User: How can a small protein cover a patch of pyridoxal kinase from Pseudomonadota where greasy side chains, spread over helix and strand, lie beside charged ones that are costly to take out of water?

The target sequence: MKNILAIQSHVVFGHAGNSAAEFPMRRLGANVWPLNTVQFSNHTQYGKWTGCVMPPAHLTEIVQGIADINQLQRCDAVLSGYLGSAEQGEHILGIVRQVKAANPAAKYFCDPVMGHPEKGCIVAPGVAEFHVRYALPASDIIAPQPD

The starting 74-residue minibinder: MKIEKEKNPLNDIILYYLVVVAYYQTGNPKIARRRAKRKYLIMTKGDPSAFTEKELEEKLDFYVEQGDKDFANQ

Predicted structure:
Amino acid sequence: MKNILAIQSHVVFGHAGNSAAEFPMRRLGANVWPLNTVQFSNHTQYGKWTGCVMPPAHLTEIVQGIADINQLQRCDAVLSGYLGSAEQGEHILGIVRQVKAANPAAKYFCDPVMGHPEKGCIVAPGVAEFHVRYALPASDIIAPQPD
Amino acid sequence: MKIEKEKNPLNDIILYYLVVVAYYQTGNPKIARRRAKRKYLIMTKGDPSAFTEKELEEKLDFYVEQGDKDFANQ
């Protein structure tokens, strides 16, 4: 059974980010550890929403909490998606390094949510650039030195 | 099908995740398939354990059909 740290949005109404991802992964027998980048009422394509963006340090603090109970080595993969800010992206890359240090076989999957303003998919400034430059390259910067 | 292969469930899990997310985004199985394929190839670039193109086409067909069953009437 695979343990997946899923670092994506949460929506209260509807299906986006972790709110969409948990079922299909659990359907195939995964344990999902949902770590939310935002908590929104709904996805941005409705044209309006409420909620909050999690502070970037919150993501790191939660993962450190898992490490502090000696469970981080159980993580088989990190999945990232919707970022609430570009600064969250830097924390996620640090989390990926920490997971790979605890479990060298762990993989990182970046689902690059870049935004599409004309279709209502809104991402924070710098997020698209972060995906292109750092997260998406199966890149010698973020993923590659797992061995 | 009689295939001797190493099972890496992460590839299946990620692919079905992509198919389901694409279903929610588009409401169209053909568009969802194309989007999920593109994202999978981007997300697994350089990973020698990723599906080959032939395997990926077969798995996409399977998971699109599974998505239709799981989310019919969505």
């Amino acid at each position: 059974m695979k343990n997946i740290l899923a670092i994506q949005s949460h929506v209260v109404f509807g299906h986006a980010g972790n709110s969409a991802a948990e079922f299909p992964m659990r359907r195939l027998g995964a344990n999902v550890w949902p770590l939310n980048t935002v908590q929104f009422s709904n996805h941005t394509q409705y044209g309006k929403w409420t909620g909050c963006v999690m502070p970037p340090a919150h993501l790191t603090e939660i993962v450190q909490g898992i490490a502090d109970i000696n469970q981080l080595q159980r993580c088989d993969a990190v999945l990232s998606g919707y970022l609430g800010s570009a600064e969250q992206g830097e924390h996620i890359l640090g989390i990926v390094r920490q997971v790979k240090a605890a479990n060298p076989a762990a993989k990182y999957f970046c689902d690059p949510v870049m935004g599409h303003p004309e279709k209502g998919c809104i991402v924070a400034p710098g997020v698209a650039e972060f995906h292109v430059r750092y997260a998406l390259p199966a890149s010698d910067i973020i993923a590659p030195q797992p061995d | 099908m009689k295939i001797e292969k190493e099972k890496n469930p992460l590839n299946d899990i990620i692919l079905y995740y992509l198919v389901v997310v694409a279903y929610y985004q588009t409401g169209n199985p053909k568009i969802a398939r194309r989007r999920a394929k593109r994202k999978y190839l981007i997300m697994t670039k350089g990973d020698p354990s990723a599906f080959t193109e032939k395997e990926l086409e077969e798995k996409l067909d399977f998971y699109v059909e599974q998505g239709d069953k799981d989310f019919a009437n969505q």

Reply: It has to balance close fit against the needs of the polar groups it buries. All structures here are computed, and every stated effect on binding rests on a calculation rather than a measurement.

User: What does methionine in place of Tyr17 do?

Reply: Tyr17, in the binder's first helix, hydrogen-bonds to target Gln8 and Asp111 and touches Ala21 and Leu79. By the model, this candidate is more likely to bind, so it becomes the incumbent, the design that further mutations build on and are compared with. Met17 gives up both hydrogen bonds and lies among target Ala21, Pro24, Met25 and Leu79, while binder Val21 gains contact with target Ala20 and Ala21. A flexible, nonpolar chain probably fits this hollow better than a rigid ring.

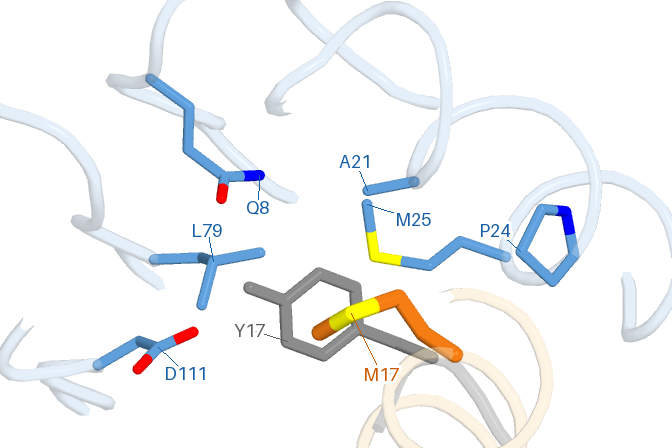
Methionine (orange) in place of Tyr17 (gray), with target Gln8, Ala21, Pro24, Met25, Leu79 and Asp111 in blue. Dashes in these pictures mark polar contacts in a single prediction; a bond that most other predictions lack is treated as absent in the text.

User: And glycine in place of Glu6?

Reply: Glu6, in the binder's opening loop, has no lasting target contact. The modelled chance of binding is about the same, and the incumbent stays. Glycine finds no partner either, although binder Met1 now meets target Arg27.

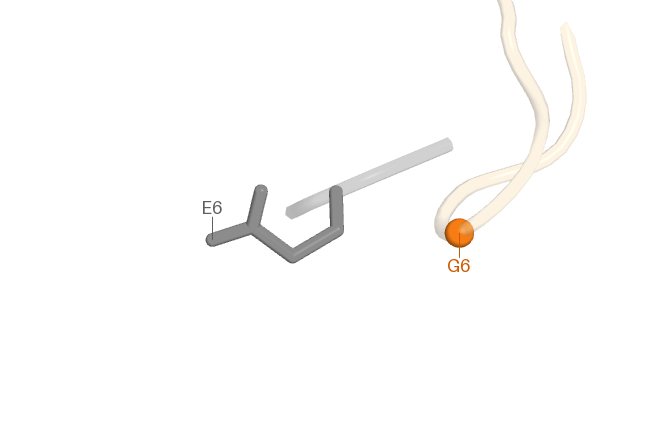
Glycine in place of Glu6, with the old binder overlaid on the new pose and no target residue near enough to draw.

User: What about phenylalanine in place of Leu10, histidine in place of Ile13 and valine in place of Tyr16?

Reply: All belong to the first helix. Leu10 touches target Lys2, Ile4, Ala77 and Phe109; Ile13 meets target Lys2, Met25 and Ala30; Tyr16 covers target Pro24, Arg27 and Leu28, hydrogen-bonding to the arginine. The model finds this candidate far less likely to bind and cannot place it reliably. Nonpolar packing is probably disrupted, but no single mutation can be blamed.

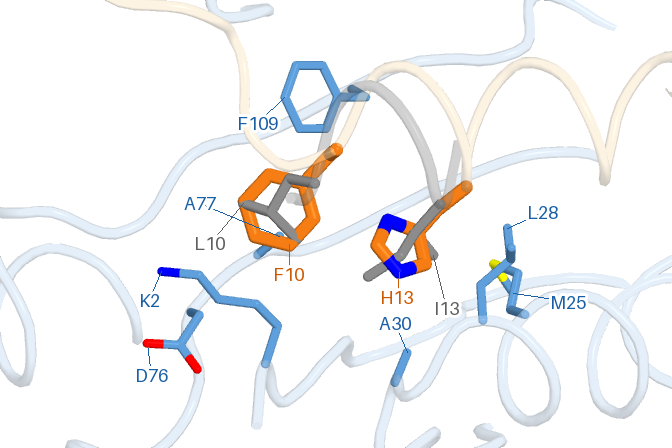
Phenylalanine in place of Leu10 and histidine in place of Ile13, near target Lys2, Met25, Ala77 and Phe109.

User: How about isoleucine in place of Leu10, with tyrosine in place of Met17?

Reply: Leu10 rests on the target's strands, and Met17 between target Met25 and Leu79. Binding becomes less likely, by the model. Ile10 loses target Ile4 and Ala77 and picks up Asp76. Tyr17 recovers its hydrogen bonds but lacks methionine's contacts with target Pro24 and Met25. Those bonds apparently cannot repay the packing lost across the two positions.

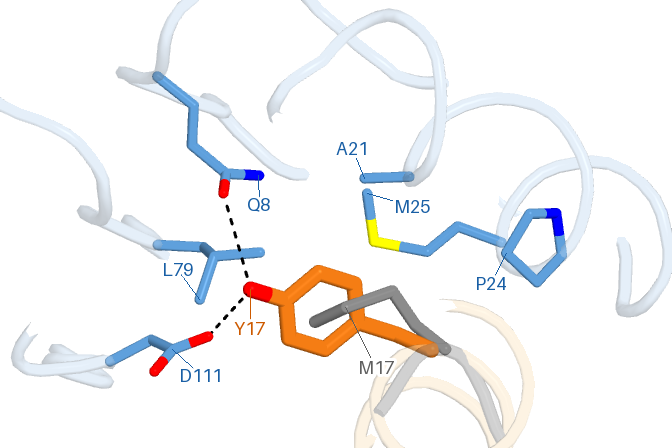
Tyrosine in place of Met17, among target Gln8, Pro24, Met25, Leu79 and Asp111.

User: What happens with proline in place of Lys5, methionine in place of Asn8 and aspartate in place of Ser49?

Reply: Of these loop residues, Lys5 has no steady partner, Asn8 grazes target Lys2 and Lys107, and Ser49 hydrogen-bonds to the latter. The candidate is more likely to bind, by the model, and all three mutations enter the incumbent. The binder shifts: Met8 settles on target Leu28, Pro5 skims target Arg27 through Gly29, and Asp49 forms a salt bridge with target Lys107. Binder Glu6 also makes a backbone hydrogen bond with target Met1, and binder Ile13 reaches target Leu28. Both nonpolar cover and charge pairing may contribute.

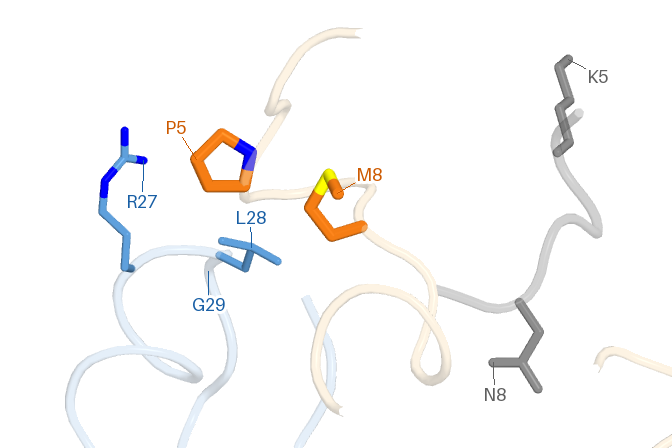
Methionine in place of Asn8 and proline in place of Lys5, near target Arg27, Leu28 and Gly29, with the old binder overlaid on the new pose.

User: And glutamine in place of Met8?

Reply: Met8 leans on target Leu28. The model makes this candidate less likely to bind. Glutamine still touches that leucine, but the binder moves, trading its backbone bond to target Met1 for one to target Gly29. Since the two side chains are similar in length, methionine's nonpolar character probably matters.

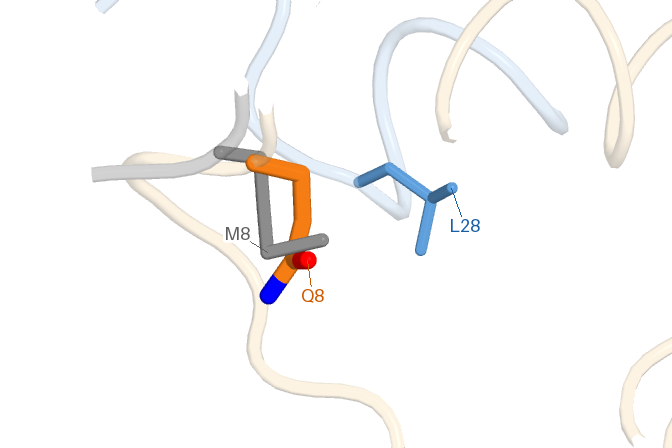
Glutamine in place of Met8, beside target Leu28.

User: What of valine in place of Ile42?

Reply: Ile42, in the second helix, touches target Pro112. The predicted likelihood of binding hardly moves, and isoleucine stays. Valine keeps the contact, so the extra carbon seems dispensable.

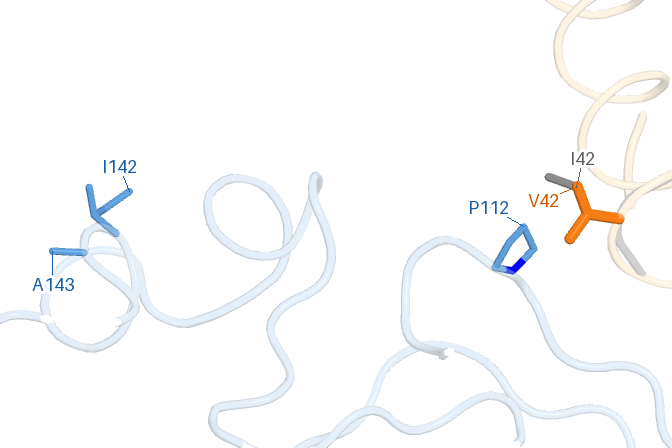
Valine in place of Ile42, near target Pro112, Ile142 and Ala143.

User: Leucine in place of Ile13?

Reply: Ile13 sits among target Lys2, Met25, Leu28 and Ala30. By the model, the candidate is far less likely to bind. Leucine loses target Met25 and gains Ile4, a modest exchange for so large an effect. The two residues are equally large and similarly greasy, which suggests that the position of the branch matters here.

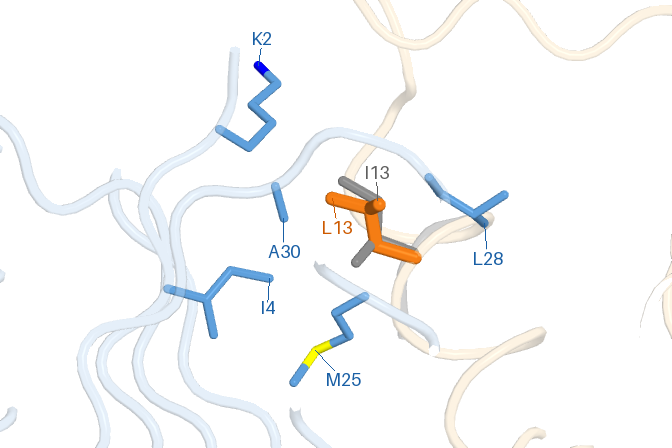
Leucine in place of Ile13, among target Lys2, Ile4, Met25, Leu28 and Ala30.

User: What about arginine in place of Ile3, glutamate in place of Ile13 and alanine in place of Asp49?

Reply: Ile3, in the opening loop, touches target Leu28, Ile13 fills the adjoining pocket, and Asp49 pairs with target Lys107. Binding is far less likely in the model, and no trustworthy arrangement emerges. Charging two nonpolar contacts while removing a salt bridge is plausibly costly, though the shares cannot be separated.

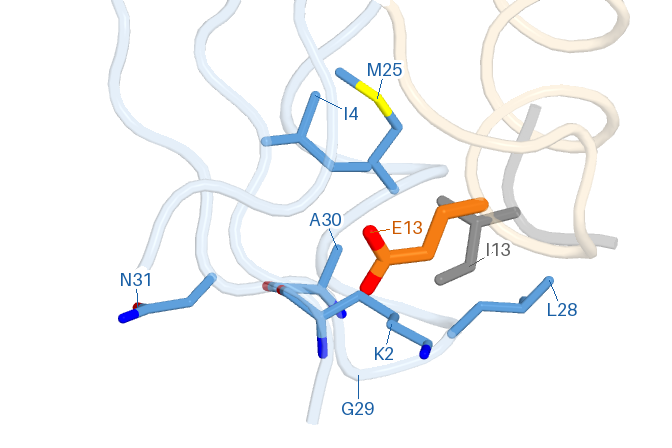
Glutamate in place of Ile13, overlaid on the earlier design's pose, near target Lys2, Met25, Leu28 and Ala30.

User: And isoleucine in place of Leu10, with phenylalanine in place of Val20?

Reply: Leu10 now touches target Lys2, Ile4, Asp76, Ala77, Lys107 and Phe109; Val20, further along the helix, meets target Pro24. This candidate is about as likely to bind, by the model, and is not kept. Ile10 retains only target Lys2, Ala77 and Phe109, while Phe20 adds target Phe23. A loss and a gain may cancel, or both may be unimportant.

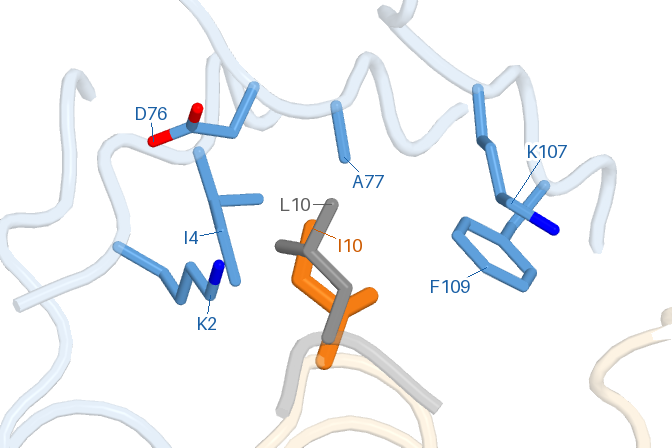
Isoleucine in place of Leu10, near target Lys2, Ile4, Ala77 and Phe109.

User: How about lysine in place of Pro5, isoleucine in place of Leu10 and serine in place of Asp49?

Reply: Pro5 brushes the target around Leu28, Leu10 spans its strands, and Asp49 pairs with its Lys107. The model judges binding less likely. Lys5 touches target Leu28 and Gly29, Ile10 covers less of the target, and Ser49 offers only a hydrogen bond. Binder Ile3 and Ile13 also leave target Leu28. Lost packing and the missing salt bridge could each matter.

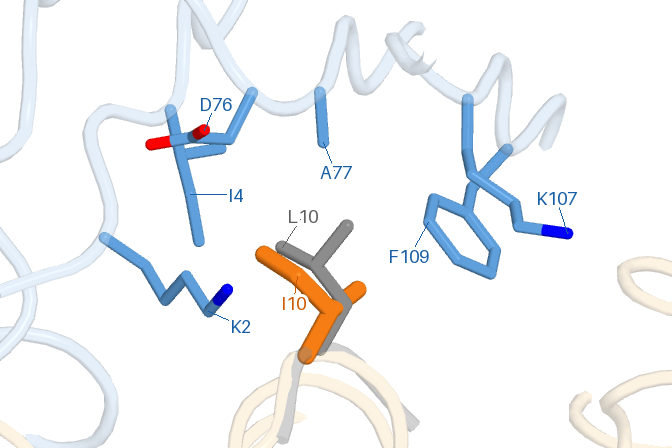
Isoleucine in place of Leu10, with target Lys2, Asp76, Lys107 and Phe109.

User: What do methionine in place of Val20 and tyrosine in place of Ile42 do?

Reply: The old residues touch target Pro24 and Pro112, respectively. The candidate is less likely to bind, by the model. Met20 keeps its partner, but Tyr42 moves to target Pro144, and binder Met17 loses target Pro24. Either larger side chain might disturb the neighbouring fit.

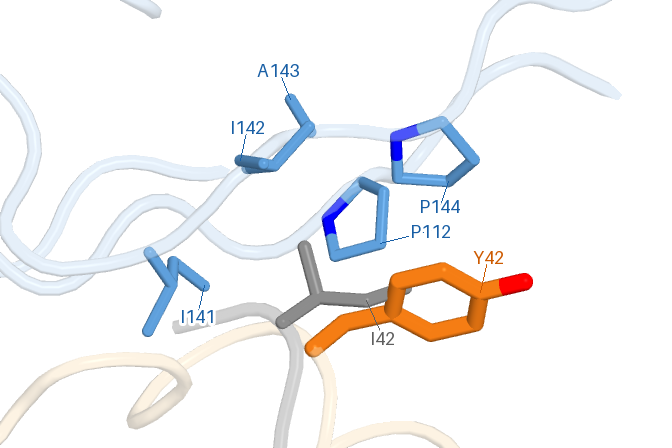
Tyrosine in place of Ile42, near target Pro112, Ile142 and Pro144.

User: And lysine in place of each of Pro5, Glu6 and Ile42?

Reply: Pro5 lightly meets target Arg27 through Gly29, Glu6 bonds through its backbone to target Met1, and Ile42 touches target Pro112. Here the modelled likelihood of binding falls. Lys42 keeps its contact, but neither loop lysine holds the target, and binder Ile3 and Ile13 lose target Leu28. The loop may loosen without proline's stiffness, or be repelled by the target's nearby positive charges.

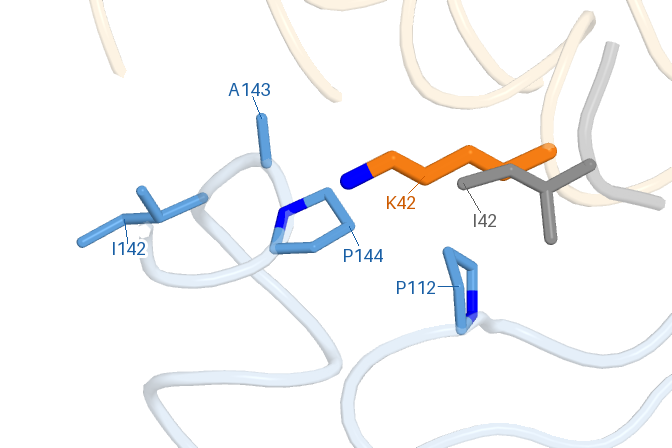
Lysine in place of Ile42, near target Pro112, Ile142, Ala143 and Pro144.

User: What about leucine in place of both Tyr16 and Val20?

Reply: Tyr16 lies across target Pro24, Arg27 and Leu28, and Val20 shares that proline. By the model, binding is far less likely. The binder shifts, with Leu16 reaching only target Leu28 and Leu20 staying on the proline. Binder Met17 loses target Leu79, and binder Tyr63 loses target Leu28. The broad ring may help seat the helix, but its removal is not tested alone.

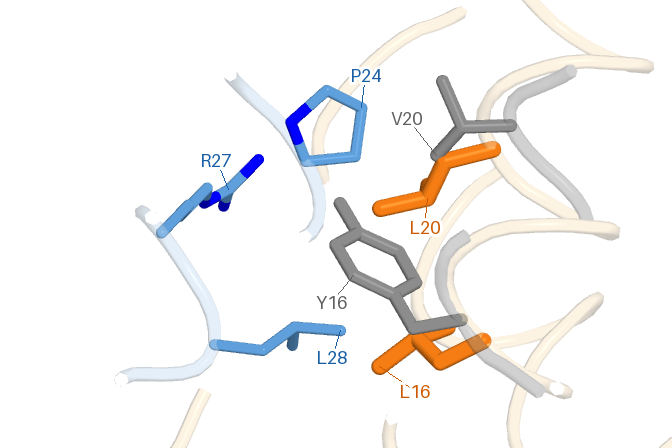
Leucine in place of Tyr16 and Val20, beside target Pro24, Arg27 and Leu28.

User: Phenylalanine in place of Tyr24?

Reply: Tyr24, late in the first helix, touches target His15 and Ala20. The model sees essentially the same chance of binding, so tyrosine remains. Phenylalanine keeps only the histidine contact, suggesting that the hydroxyl adds little.

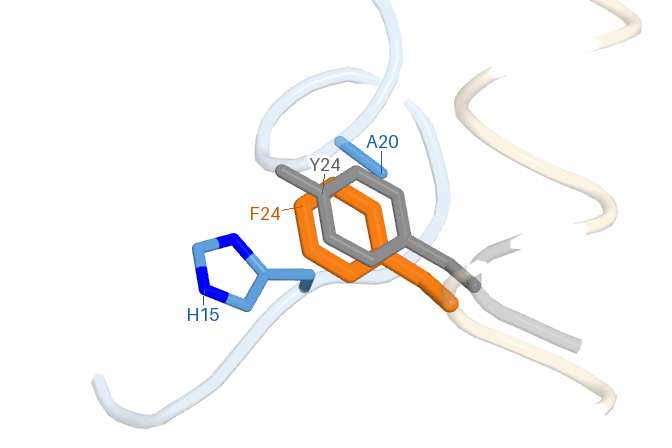
Phenylalanine in place of Tyr24, beside target His15 and Ala20.

User: And threonine in place of Ile42?

Reply: Ile42 rests against target Pro112. The candidate is neither more nor less likely to bind, by the model, and the incumbent stands. Threonine touches the same proline, so this spot seems to tolerate some polarity in a compact, branched side chain.

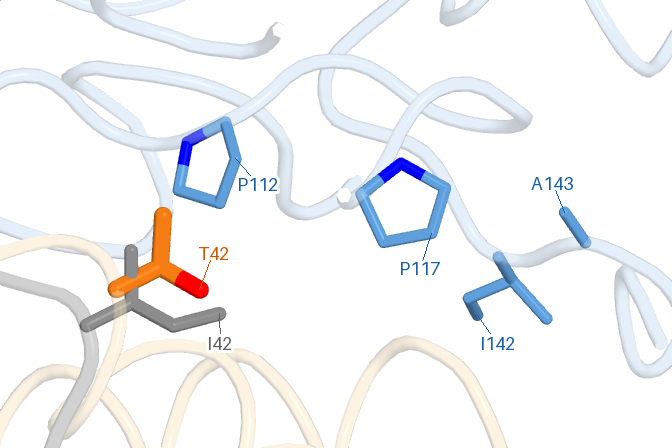
Threonine in place of Ile42, near target Pro112, Pro117, Ile142 and Ala143.

User: How about arginine in place of Lys39, with leucine in place of Asp68?

Reply: Lys39, in the second helix, forms a salt bridge with target Asp111; Asp68, in the third, has no regular target partner. Predicted binding is about equally likely, and neither mutation is kept. The binder shifts and Arg39 lies against target Val113, while Leu68 stays out of contact. The salt bridge therefore appears replaceable.

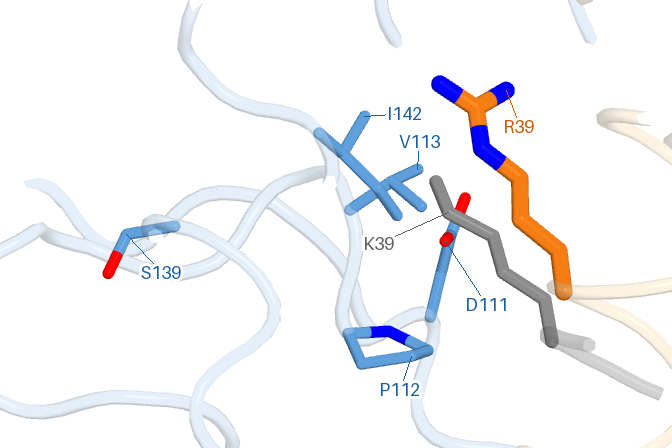
Arginine in place of Lys39, near target Asp111, Pro112 and Val113.

User: What of phenylalanine in place of Leu10, with serine in place of Asp70?

Reply: Leu10 nestles among target Ile4, Ala77, Phe109 and their neighbours, and Asp70, in the third helix, forms a salt bridge with target Arg27. The model rates this candidate far less likely to bind. Phe10 keeps most of leucine's partners but loses target Lys107, Ser70 holds nothing, and binder Ile13 leaves target Leu28. Crowding by the ring, the lost charge pair, or both could be responsible.

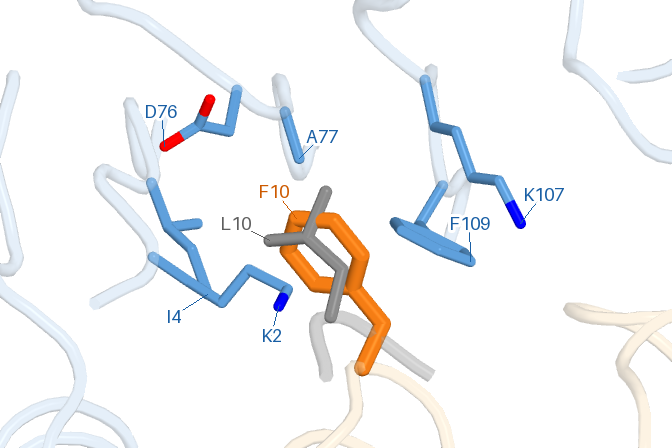
Phenylalanine in place of Leu10, among target Ile4, Ala77, Lys107 and Phe109.

User: And glycine in place of Glu6, with valine in place of Phe71?

Reply: Glu6 makes the backbone bond to target Met1, and Phe71, in the third helix, touches target Phe23. This candidate is more likely to bind, by the model, and becomes the incumbent. Gly6 preserves the bond, while Val71 has no steady contact, so the contacts do not explain the gain. Glycine alone makes little difference in an earlier incumbent, but that loop differs, so valine cannot take sole credit.

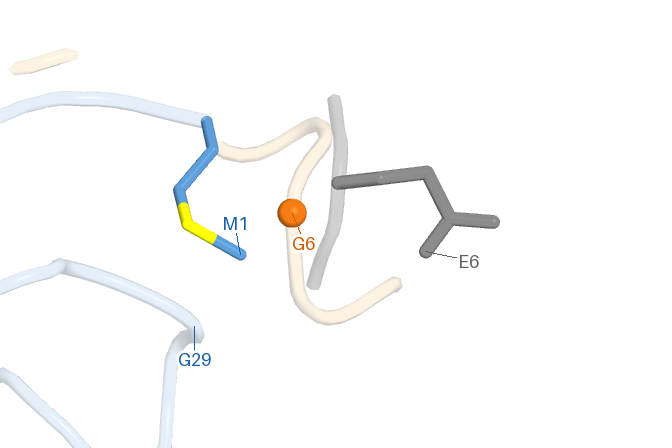
Glycine in place of Glu6, near target Met1 and Gly29.

User: Which design ranks highest overall?

Reply: That latest incumbent, which the model finds far more likely to bind than the start, with a confidently predicted interface. It carries Pro5, Gly6, Met8, Met17, Asp49 and Val71.

Its sequence: MKIEPGKMPLNDIILYMLVVVAYYQTGNPKIARRRAKRKYLIMTKGDPDAFTEKELEEKLDFYVEQGDKDVANQ

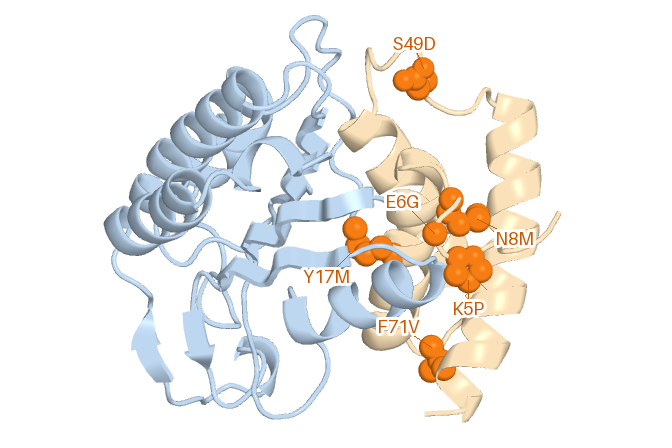
The whole final complex, with the target pale blue, the binder pale orange and side chains that differ from the start as orange spheres.

User: What does this target want from a binder?

Reply: The predictions favor a closely fitted, largely nonpolar face on the binder's first helix. The clearest preferences are isoleucine at 13, beside target Met25 and Ala30, and methionine at 17, reaching target Leu79. Combined mutations also support keeping leucine at 10 on the target's strands and tyrosine at 16 across its helix.

Around that core, they favor methionine at binder position 8 over target Leu28 and a loop backbone that can pair with target Met1. Aspartates at 49 and 70, facing target Lys107 and Arg27, look useful, though neither is tested alone. Binder position 24 accepts tyrosine or phenylalanine, and 42 accepts compact, branched residues.

The predictions argue against leucine at 13, glutamine at 8, and trading nonpolar fit for hydrogen bonds at 17. More tentatively, they disfavor polar or charged residues at 13, a ring at 10, added lysines in the opening loop, and long or bulky side chains at 42.